# Side-chain swaps in a nanobody against a YdhG-like protein

The target is a YdhG-like domain-containing protein from Bacteroidota, and the sequence studied may be one domain of it. The site is a largely helical surface where hydrophobic side chains lie among acidic and polar ones, and the binder is a nanobody (VHH) of 123 residues. No experiment stands behind the structures or binding outcomes described here; all are computed predictions.

Target sequence: MTPPSQLDQFLASYDEQIIYNALVLRELVISTLPDITEQIDVSAKMIAYCYGNKYAELICVIIPSKKGLKLGFNRGTSLPDPNGLLKGTGKISRYVEIKKTEDIQDPAVKVLIEEGLKLYREQITK

Starting nanobody sequence: QVQLVESGGGLVQAGGSLRLSCAASGADISNFLMTWFRQAPGKEREFVAAVFGRTDSTTYLPSVKGRFTISRDNAKNTVYLQMSSLKPEDTAVYYCGGVDLALLGSKGQFDYWGQGTQVTVSS

In silico complex, binder last:
């Protein structure tokens, strides 16, 4: 996993509520995705979660900003979204907006992460 | 009824040390994400440190790293913030927070906050 000093530095420029929500969301992602690799992408300002090094192997990303926090899915248009959580206008990518800590607790967020893993597993077994 | 109660604040000279405690009741914090925040008068609340429930992984505000140590004693159901080499700019109310990681993806109250404890560092 990411060394603590690298995570500390990445989060240091954000407001306390953003840092707190990012840490909570990170725990949800890591606990949901077994043996996932965590990578800090400083230039893209995100924390990437993947089982390999290629974009197609990316499960999700945590994207903090001055205004809030997003949980991104690079193939979000391919995920079932019965509760309408996914937003965005990208060709295949979507995100969930995290405005408050309670948004992370919503079971539909965990389900989207699980569906992302399921999509990945289907791709590698073909 | 999960409660977090901070203690150990007070007045200390610059260069001194304090140990803050966050005692939890109503839940076992061994699987919580535990955090410390602080807020100085007229300033925004600031993240200070976090420790993960299952591991002793820690994260720190860069300006306190090397001076502050967060730790957990599961037998006492308590989280500590050992502060050393204190500076006047460390003066703030320090708050303990906790997230019950078992309730992520579930309904119910899952995050908790203490009332805060004042730390004042004089020159």
């Amino acid at each position: 996993m990411t060394p603590p000093s690298q995570l500390d530095q990445f989060l240091a420029s954000y407001d306390e509520q953003i840092i707190y929500n990012a840490l909570v969301l990170r725990e949800l992602v890591i606990s949901t995705l077994p043996d996932i690799t965590e990578q800090i992408d400083v230039s893209a300002k995100m924390i990437a979660y993947c089982y390999g090094n290629k974009y197609a192997e990316l499960i999700c990303v945590i994207i903090p900003s001055k205004k809030g926090l997003k949980l991104g899915f690079n193939r979000g248009t391919s995920l079932p979204d019965p509760n309408g959580l996914l937003k965005g206008t990208g060709k295949i990518s979507r995100y969930v907006e995290i405005k408050k800590t309670e948004d992370i607790q919503d079971p539909a967020v965990k389900v989207l992460i699980e569906e992302g893993l399921k999509l990945y597993r289907e791709q590698i077994t073909k | 009824q999960v409660q977090l109660v901070e203690s150990g604040g007070g007045l200390v000279q610059a260069g001194g040390s304090l140990r803050l405690s966050c005692a939890a009741s109503g839940a076992d914090i061994s699987n919580f994400l535990m955090t410390w925040f602080r807020q100085a008068p007229g300033k925004e609340r600031e993240f200070v440190a976090a420790v993960f429930g299952r591991t002793d992984s820690t994260t720190y505000l860069p300006s306190v790293k090397g001076r502050f140590t967060i730790s957990r004693d599961n037998a006492k159901n308590t989280v500590y913030l050992q502060m050393s080499s204190l500076k006047p700019e460390d003066t703030a109310v320090y708050y303990c927070g906790g997230v019950d990681l078992a309730l992520l993806g579930s309904k119910g109250q899952f995050d908790y906050w203490g009332q805060g404890t004042q730390v004042t560092v004089s020159s």

Numbering runs sequentially along each chain and follows no antibody scheme. In the starting model, the binder's framework meets target Asp8, Ala12, Glu16, Ile19, Tyr20 and Leu23. CDR1 covers target Tyr20, Leu23 and Val24, CDR2 reaches Asp8 and Glu27, and CDR3 extends from Tyr20 and Val24 to Gln105, with which its backbone forms hydrogen bonds. Each design is compared with its parent, the best design up to that point.

## F52A

The CDR2 swap F52A is predicted to help binding greatly. Binder Phe52 rests against target Glu27, whereas alanine only grazes it, and binder Thr59 gains a contact with target Leu23. An aromatic ring is an indifferent partner for a carboxylate, and removing its bulk may let CDR2 settle more comfortably against the helix. This design becomes the parent.

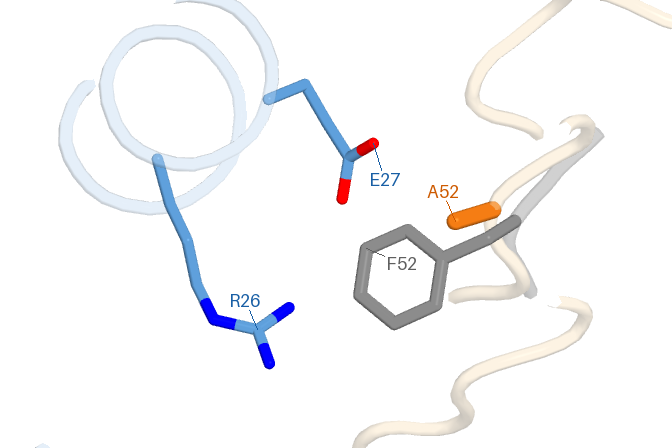
F52A is shown with target Arg26 and Glu27, with the old side chain in gray, the new one in orange and target residues in blue. Dashes in these pictures mark polar contacts in a single prediction; some don't hold up in repeat predictions, and the text doesn't count them.

## D111P

The binder carrying D111P in CDR3 falls far short of the parent in predicted binding. Binder Asp111 hydrogen-bonds to target Tyr20, although it also lies near the like charge of target Glu102. Proline scarcely reaches either, and binder Val99 loses its contacts with target Tyr20 and Val24. The missing hydrogen bond, perhaps together with a constrained backbone, appears to outweigh any relief from repulsion.

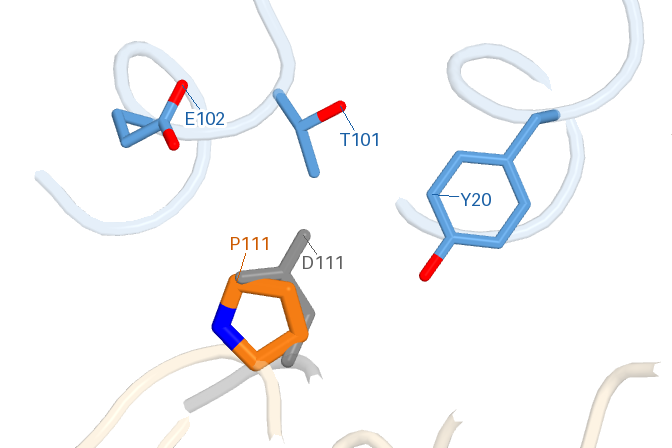
D111P is shown with target Tyr20, Thr101 and Glu102.

## T35Y

The T35Y variant's computed affinity for the target decreases. Both threonine and tyrosine at this CDR1 position lie against target Tyr20. With the larger residue, however, binder Phe37 loses Tyr20 and binder Leu33 loses target Glu27, while binder Phe47 picks up target Glu16. The added ring probably displaces its neighbours from a surface they already cover, and the parent retains threonine.

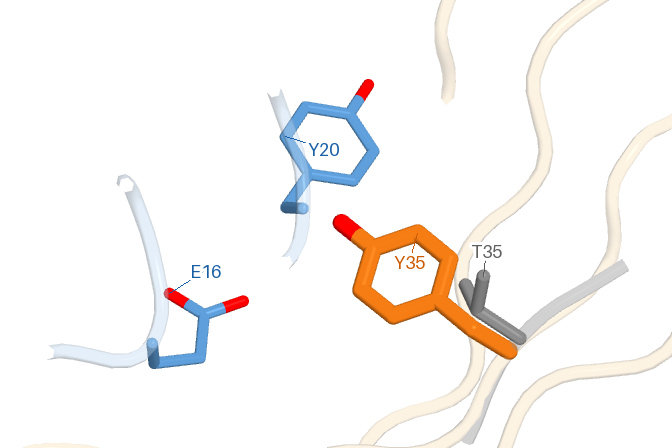
T35Y is shown with target Glu16 and Tyr20.

## L33I and F110W

If we introduce L33I and F110W together, we expect much looser binding. In the parent, CDR1 Leu33 contacts target Leu23, Val24 and Glu27, while CDR3 Phe110 contacts target Thr101, Glu102 and Gln105. The variant cannot be placed reliably on the target, so its contacts are unknown. Both swaps preserve hydrophobic character but alter shape, through earlier branching or a larger ring, and either could be responsible.

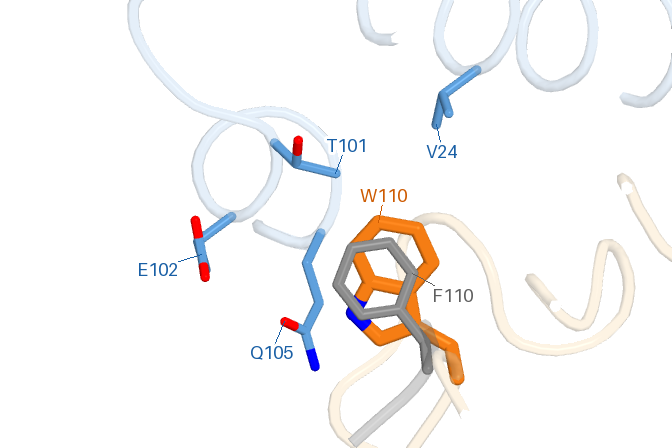
F110W is shown with target Val24, Thr101, Glu102 and Gln105.

## A50W

Following A50W, the binder is predicted to hold the target far less tightly. Ala50 in CDR2 makes only glancing contact with target Leu23, which might suggest room for a larger hydrophobic group. Tryptophan, however, yields no dependable bound arrangement. Its indole plausibly exceeds the available space, although there are no contacts to confirm this.

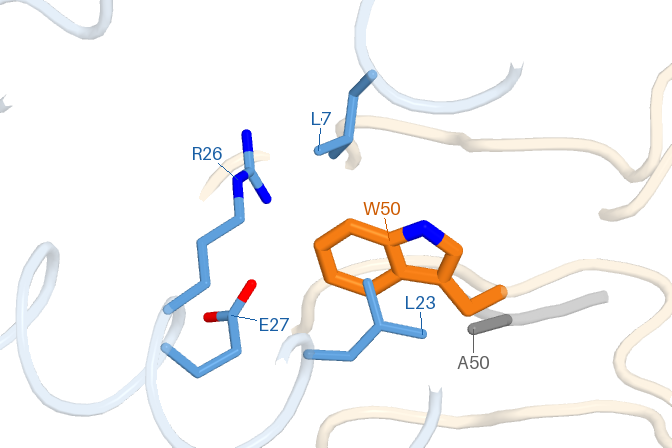
A50W is shown with target Leu7, Leu23, Arg26 and Glu27.

## G108E

With G108E in CDR3, the modelled complex seems much more loosely bound. Glutamate preserves the backbone hydrogen bond that binder Gly108 makes to target Gln105, but the bond from binder Leu103 to the same residue disappears. Glycine permits backbone angles that other residues resist, so a side chain here may distort the loop around Gln105. Extra negative charge may also be unwelcome beside an acidic surface.

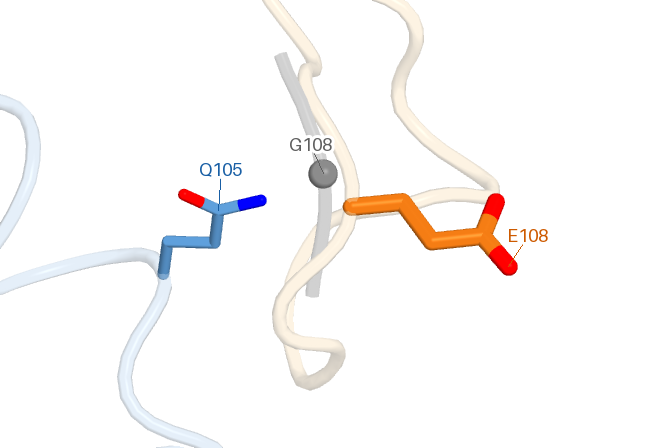
G108E is shown with target Gln105.

## L33F

In the prediction, the CDR1 swap L33F hurts binding severely. Phenylalanine keeps leucine's contacts with target Leu23, Val24 and Glu27 and adds Tyr20, but binder Val99 loses its own contact with that tyrosine. The ring may therefore compete with CDR3 for the same space. Touching more of the target does not necessarily improve the fit.

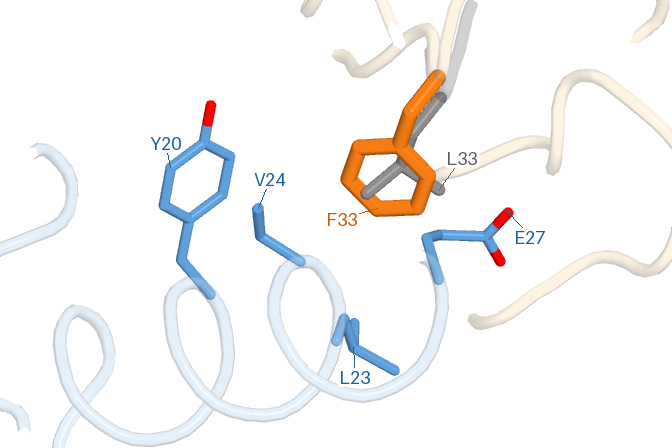
L33F is shown with target Tyr20, Leu23, Val24 and Glu27.

## A102P

The binder carrying A102P underperforms the parent in computed binding by a wide margin. Ala102 in CDR3 has no persistent contact with the target, and the proline variant has no reliable placement, so contacts do not explain the result. Proline restricts the backbone and removes an amide hydrogen, which could reshape the adjoining stretch of loop that meets target Gln105.

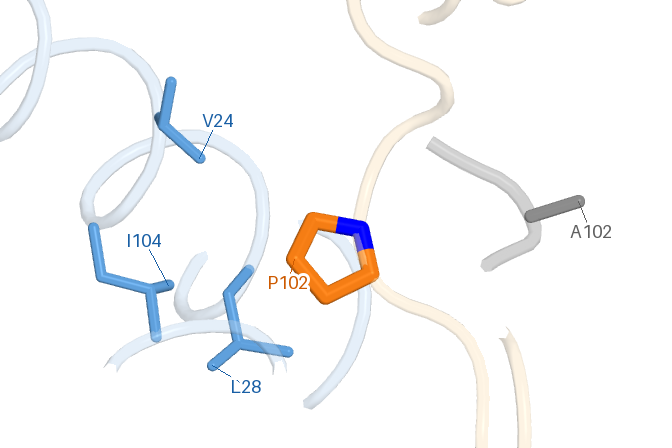
A102P, laid onto the parent's pose, is shown with target Val24, Leu28 and Ile104.

## L33W and D111W

For the variant combining L33W and D111W, predicted affinity drops sharply. The swaps replace binder Leu33, which lies over target Leu23, Val24 and Glu27, and binder Asp111, which hydrogen-bonds to target Tyr20. No trustworthy complex emerges. Crowding by the indoles and loss of the aspartate's bond are both plausible causes, but this design cannot apportion the effect.

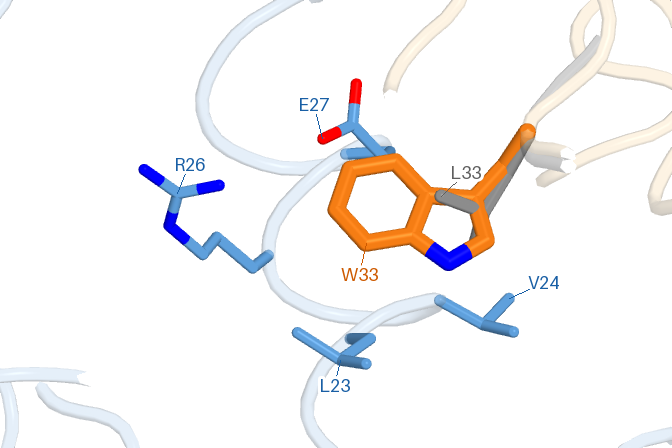
L33W, laid onto the parent's pose, is shown with target Leu23, Val24, Arg26 and Glu27.

## G108E and D111I

Introducing G108E with D111I leads to far looser modelled binding. Binder residue 108 now loses its backbone bond to target Gln105, while binder Ile111 gives up the bond to target Tyr20 and merely brushes Thr101 and Gln105. Farther away, the backbone bond from binder Tyr60 to target Asp8 also goes. Since G108E is already very costly alone, the share due to D111I is unclear from this pair.

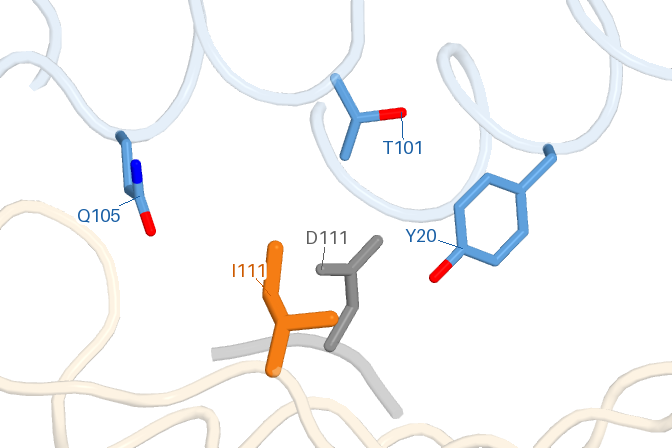
D111I is shown with target Tyr20, Thr101 and Gln105.

## T59I and L104Y

After T59I in CDR2 and L104Y in CDR3, the nanobody is expected to bind much less tightly. Binder Ile59 adds target Leu7 to the existing contacts with Asp8 and Leu23. Where binder Leu104 lies against target Val24 and Leu28, tyrosine hydrogen-bonds to their backbone and rests on target Leu28 and Ile104. Despite these gains, binder Leu103 loses its backbone bond to target Gln105. This suggests a disturbed CDR3, though neither swap is tested alone. The parent still carries only F52A.

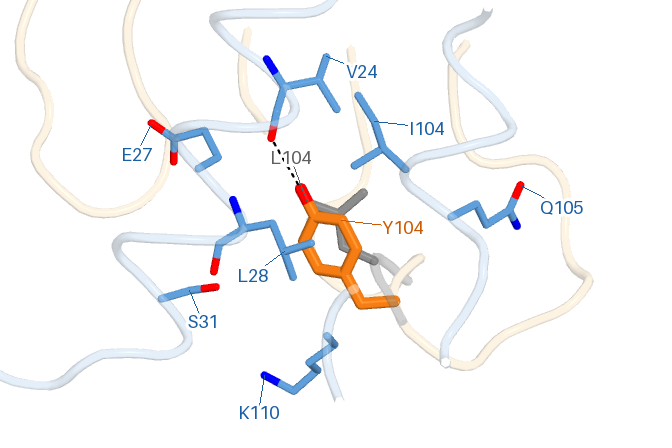
L104Y is shown with target Val24, Glu27, Leu28, Ser31, Ile104, Gln105 and Lys110.

## L104I

With L104I, the complex seems more tightly bound in the prediction. Binder residue 104 stays on target Leu28 but exchanges Val24 for Gln105 and Pro107. Elsewhere, binder Gly53 gains a backbone hydrogen bond to target Glu27, binder Leu101 reaches target Leu28, and binder Gln109 hydrogen-bonds to target Glu102. That glutamate loses its contact with binder Phe110 but is also no longer close to the like charge of binder Asp111. Isoleucine has leucine's volume with different branching, which may seat the loop better without crowding it. The swap joins F52A in the parent.

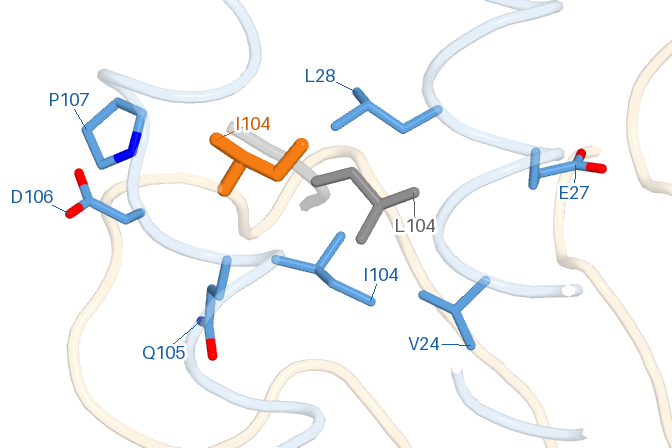
L104I is shown with target Val24, Glu27, Leu28, Ile104, Gln105, Asp106 and Pro107.

## D111I

On its own, D111I is predicted to harm binding greatly. Binder Asp111 both touches and hydrogen-bonds to target Tyr20, whereas isoleucine lies against target Thr101 and Glu102. The recently acquired contacts of binder Gly53 and Leu101 vanish too. As with proline, a nonpolar side chain cannot accept a hydrogen bond from the tyrosine hydroxyl, which supports the inference that this bond helps position the binder.

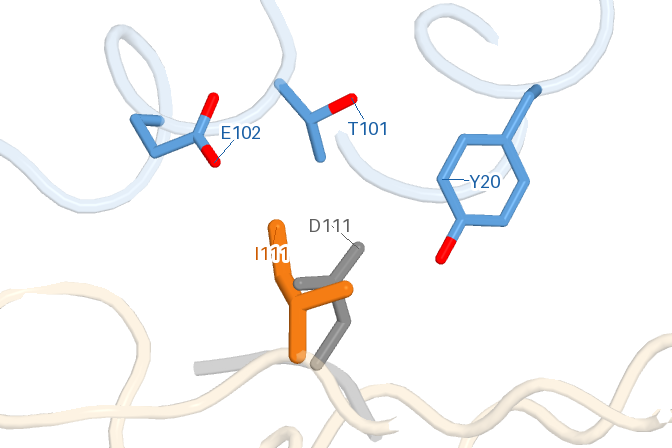
D111I is shown with target Tyr20, Thr101 and Glu102.

## F110Q

The binder carrying F110Q trails far behind the parent in modelled binding. In the parent, CDR3 Phe110 sits among target Val24, Thr101, Ile104 and Gln105, but with glutamine the binder finds no convincing position. A flexible polar amide probably cannot replace a flat hydrophobic ring on this partly nonpolar patch, and phenylalanine is retained.

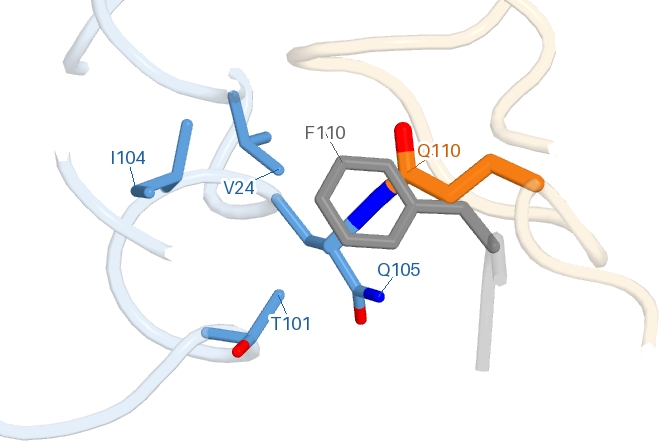
F110Q is shown with target Val24, Thr101, Ile104 and Gln105.

## R54Y and Q109P

The computed affinity of the variant with R54Y and Q109P increases. In CDR2, Arg54 contacts target Ser31, while tyrosine covers both Ile30 and Ser31 and bonds through its backbone to target Glu27. In CDR3, proline gives up the hydrogen bond from Gln109 to target Glu102 and only skims target Gln105, and binder Leu101 loses target Leu28. The ring may supply useful hydrophobic contact, and proline may steady the loop, but their contributions cannot be separated. Both swaps pass into the parent.

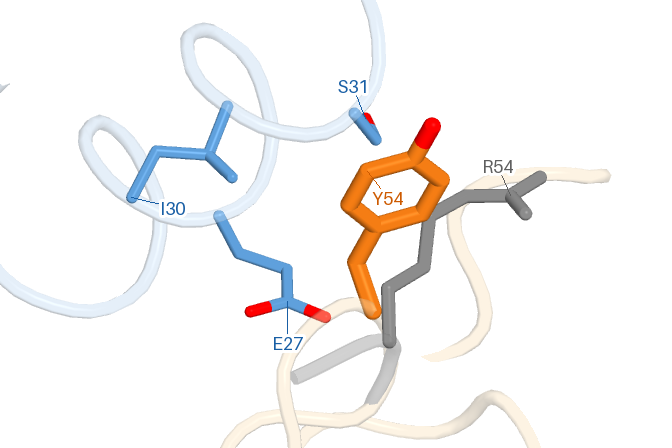
R54Y is shown with target Glu27, Ile30 and Ser31.

## N31T

If we introduce N31T, predicted binding holds about steady. Asparagine and threonine at this CDR1 position both have only marginal contact with target Glu27, and a new contact between binder Tyr54 and that glutamate brings no clear benefit. The position seems peripheral enough to accept either small polar residue. The parent keeps Asn31.

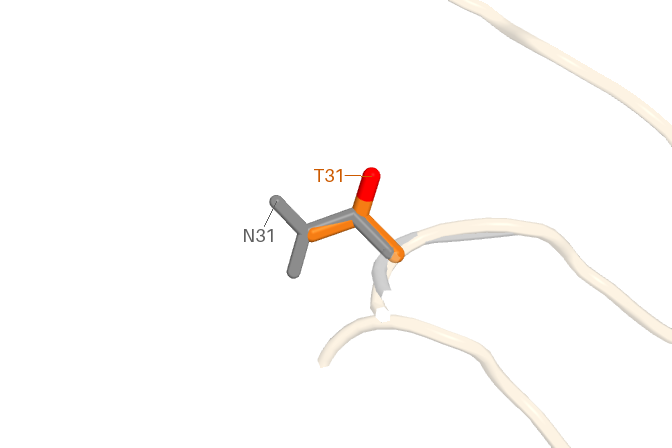
N31T is shown with no target residue near enough to be drawn.

## The design with F52A, R54Y, L104I and Q109P

The best design overall combines F52A, R54Y, L104I and Q109P. Its predicted binding is far better than that of the starting nanobody, and its interface is modelled with confidence.

Final nanobody sequence: QVQLVESGGGLVQAGGSLRLSCAASGADISNFLMTWFRQAPGKEREFVAAVAGYTDSTTYLPSVKGRFTISRDNAKNTVYLQMSSLKPEDTAVYYCGGVDLALIGSKGPFDYWGQGTQVTVSS

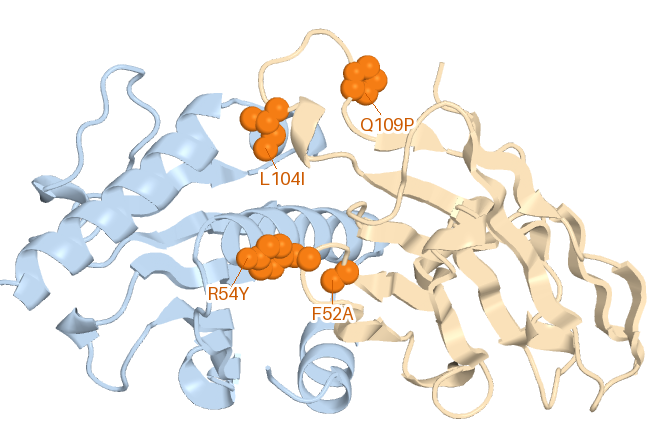
The final complex is shown with the target in pale blue, the binder in pale orange and the side chains that differ from the start as orange spheres.

## What the target asks of a binder

The predictions favor a closely fitted, mostly hydrophobic cover for target Tyr20, Leu23 and Val24, supplied by binder Leu33, Thr35, Phe37, Phe47, Val99 and Trp113. Beside it, they favor phenylalanine at binder position 110 and an aspartate at 111 that can hydrogen-bond to target Tyr20. Binder Tyr60 and Lys65 hold target Asp8 through a backbone bond and a salt bridge, although no swap tests them.

Target Gln105 is held largely by the CDR3 backbone, so loop shape appears to be central. The preferred loop has alanine at 102, isoleucine at 104 and glycine at 108. In CDR2, the predictions favor a small residue at 52, near target Glu27. Tyrosine at 54, against target Ile30 and Ser31, is supported only in combination with binder Pro109.

The predictions argue against aromatic bulk at binder positions 33, 35 and 50, proline at 102, glutamate at 108, glutamine at 110 and nonpolar replacements at 111. On this surface they favor modest side chains at the centre that leave their neighbours in place and preserve the hydrogen bonds to target Tyr20 and Gln105.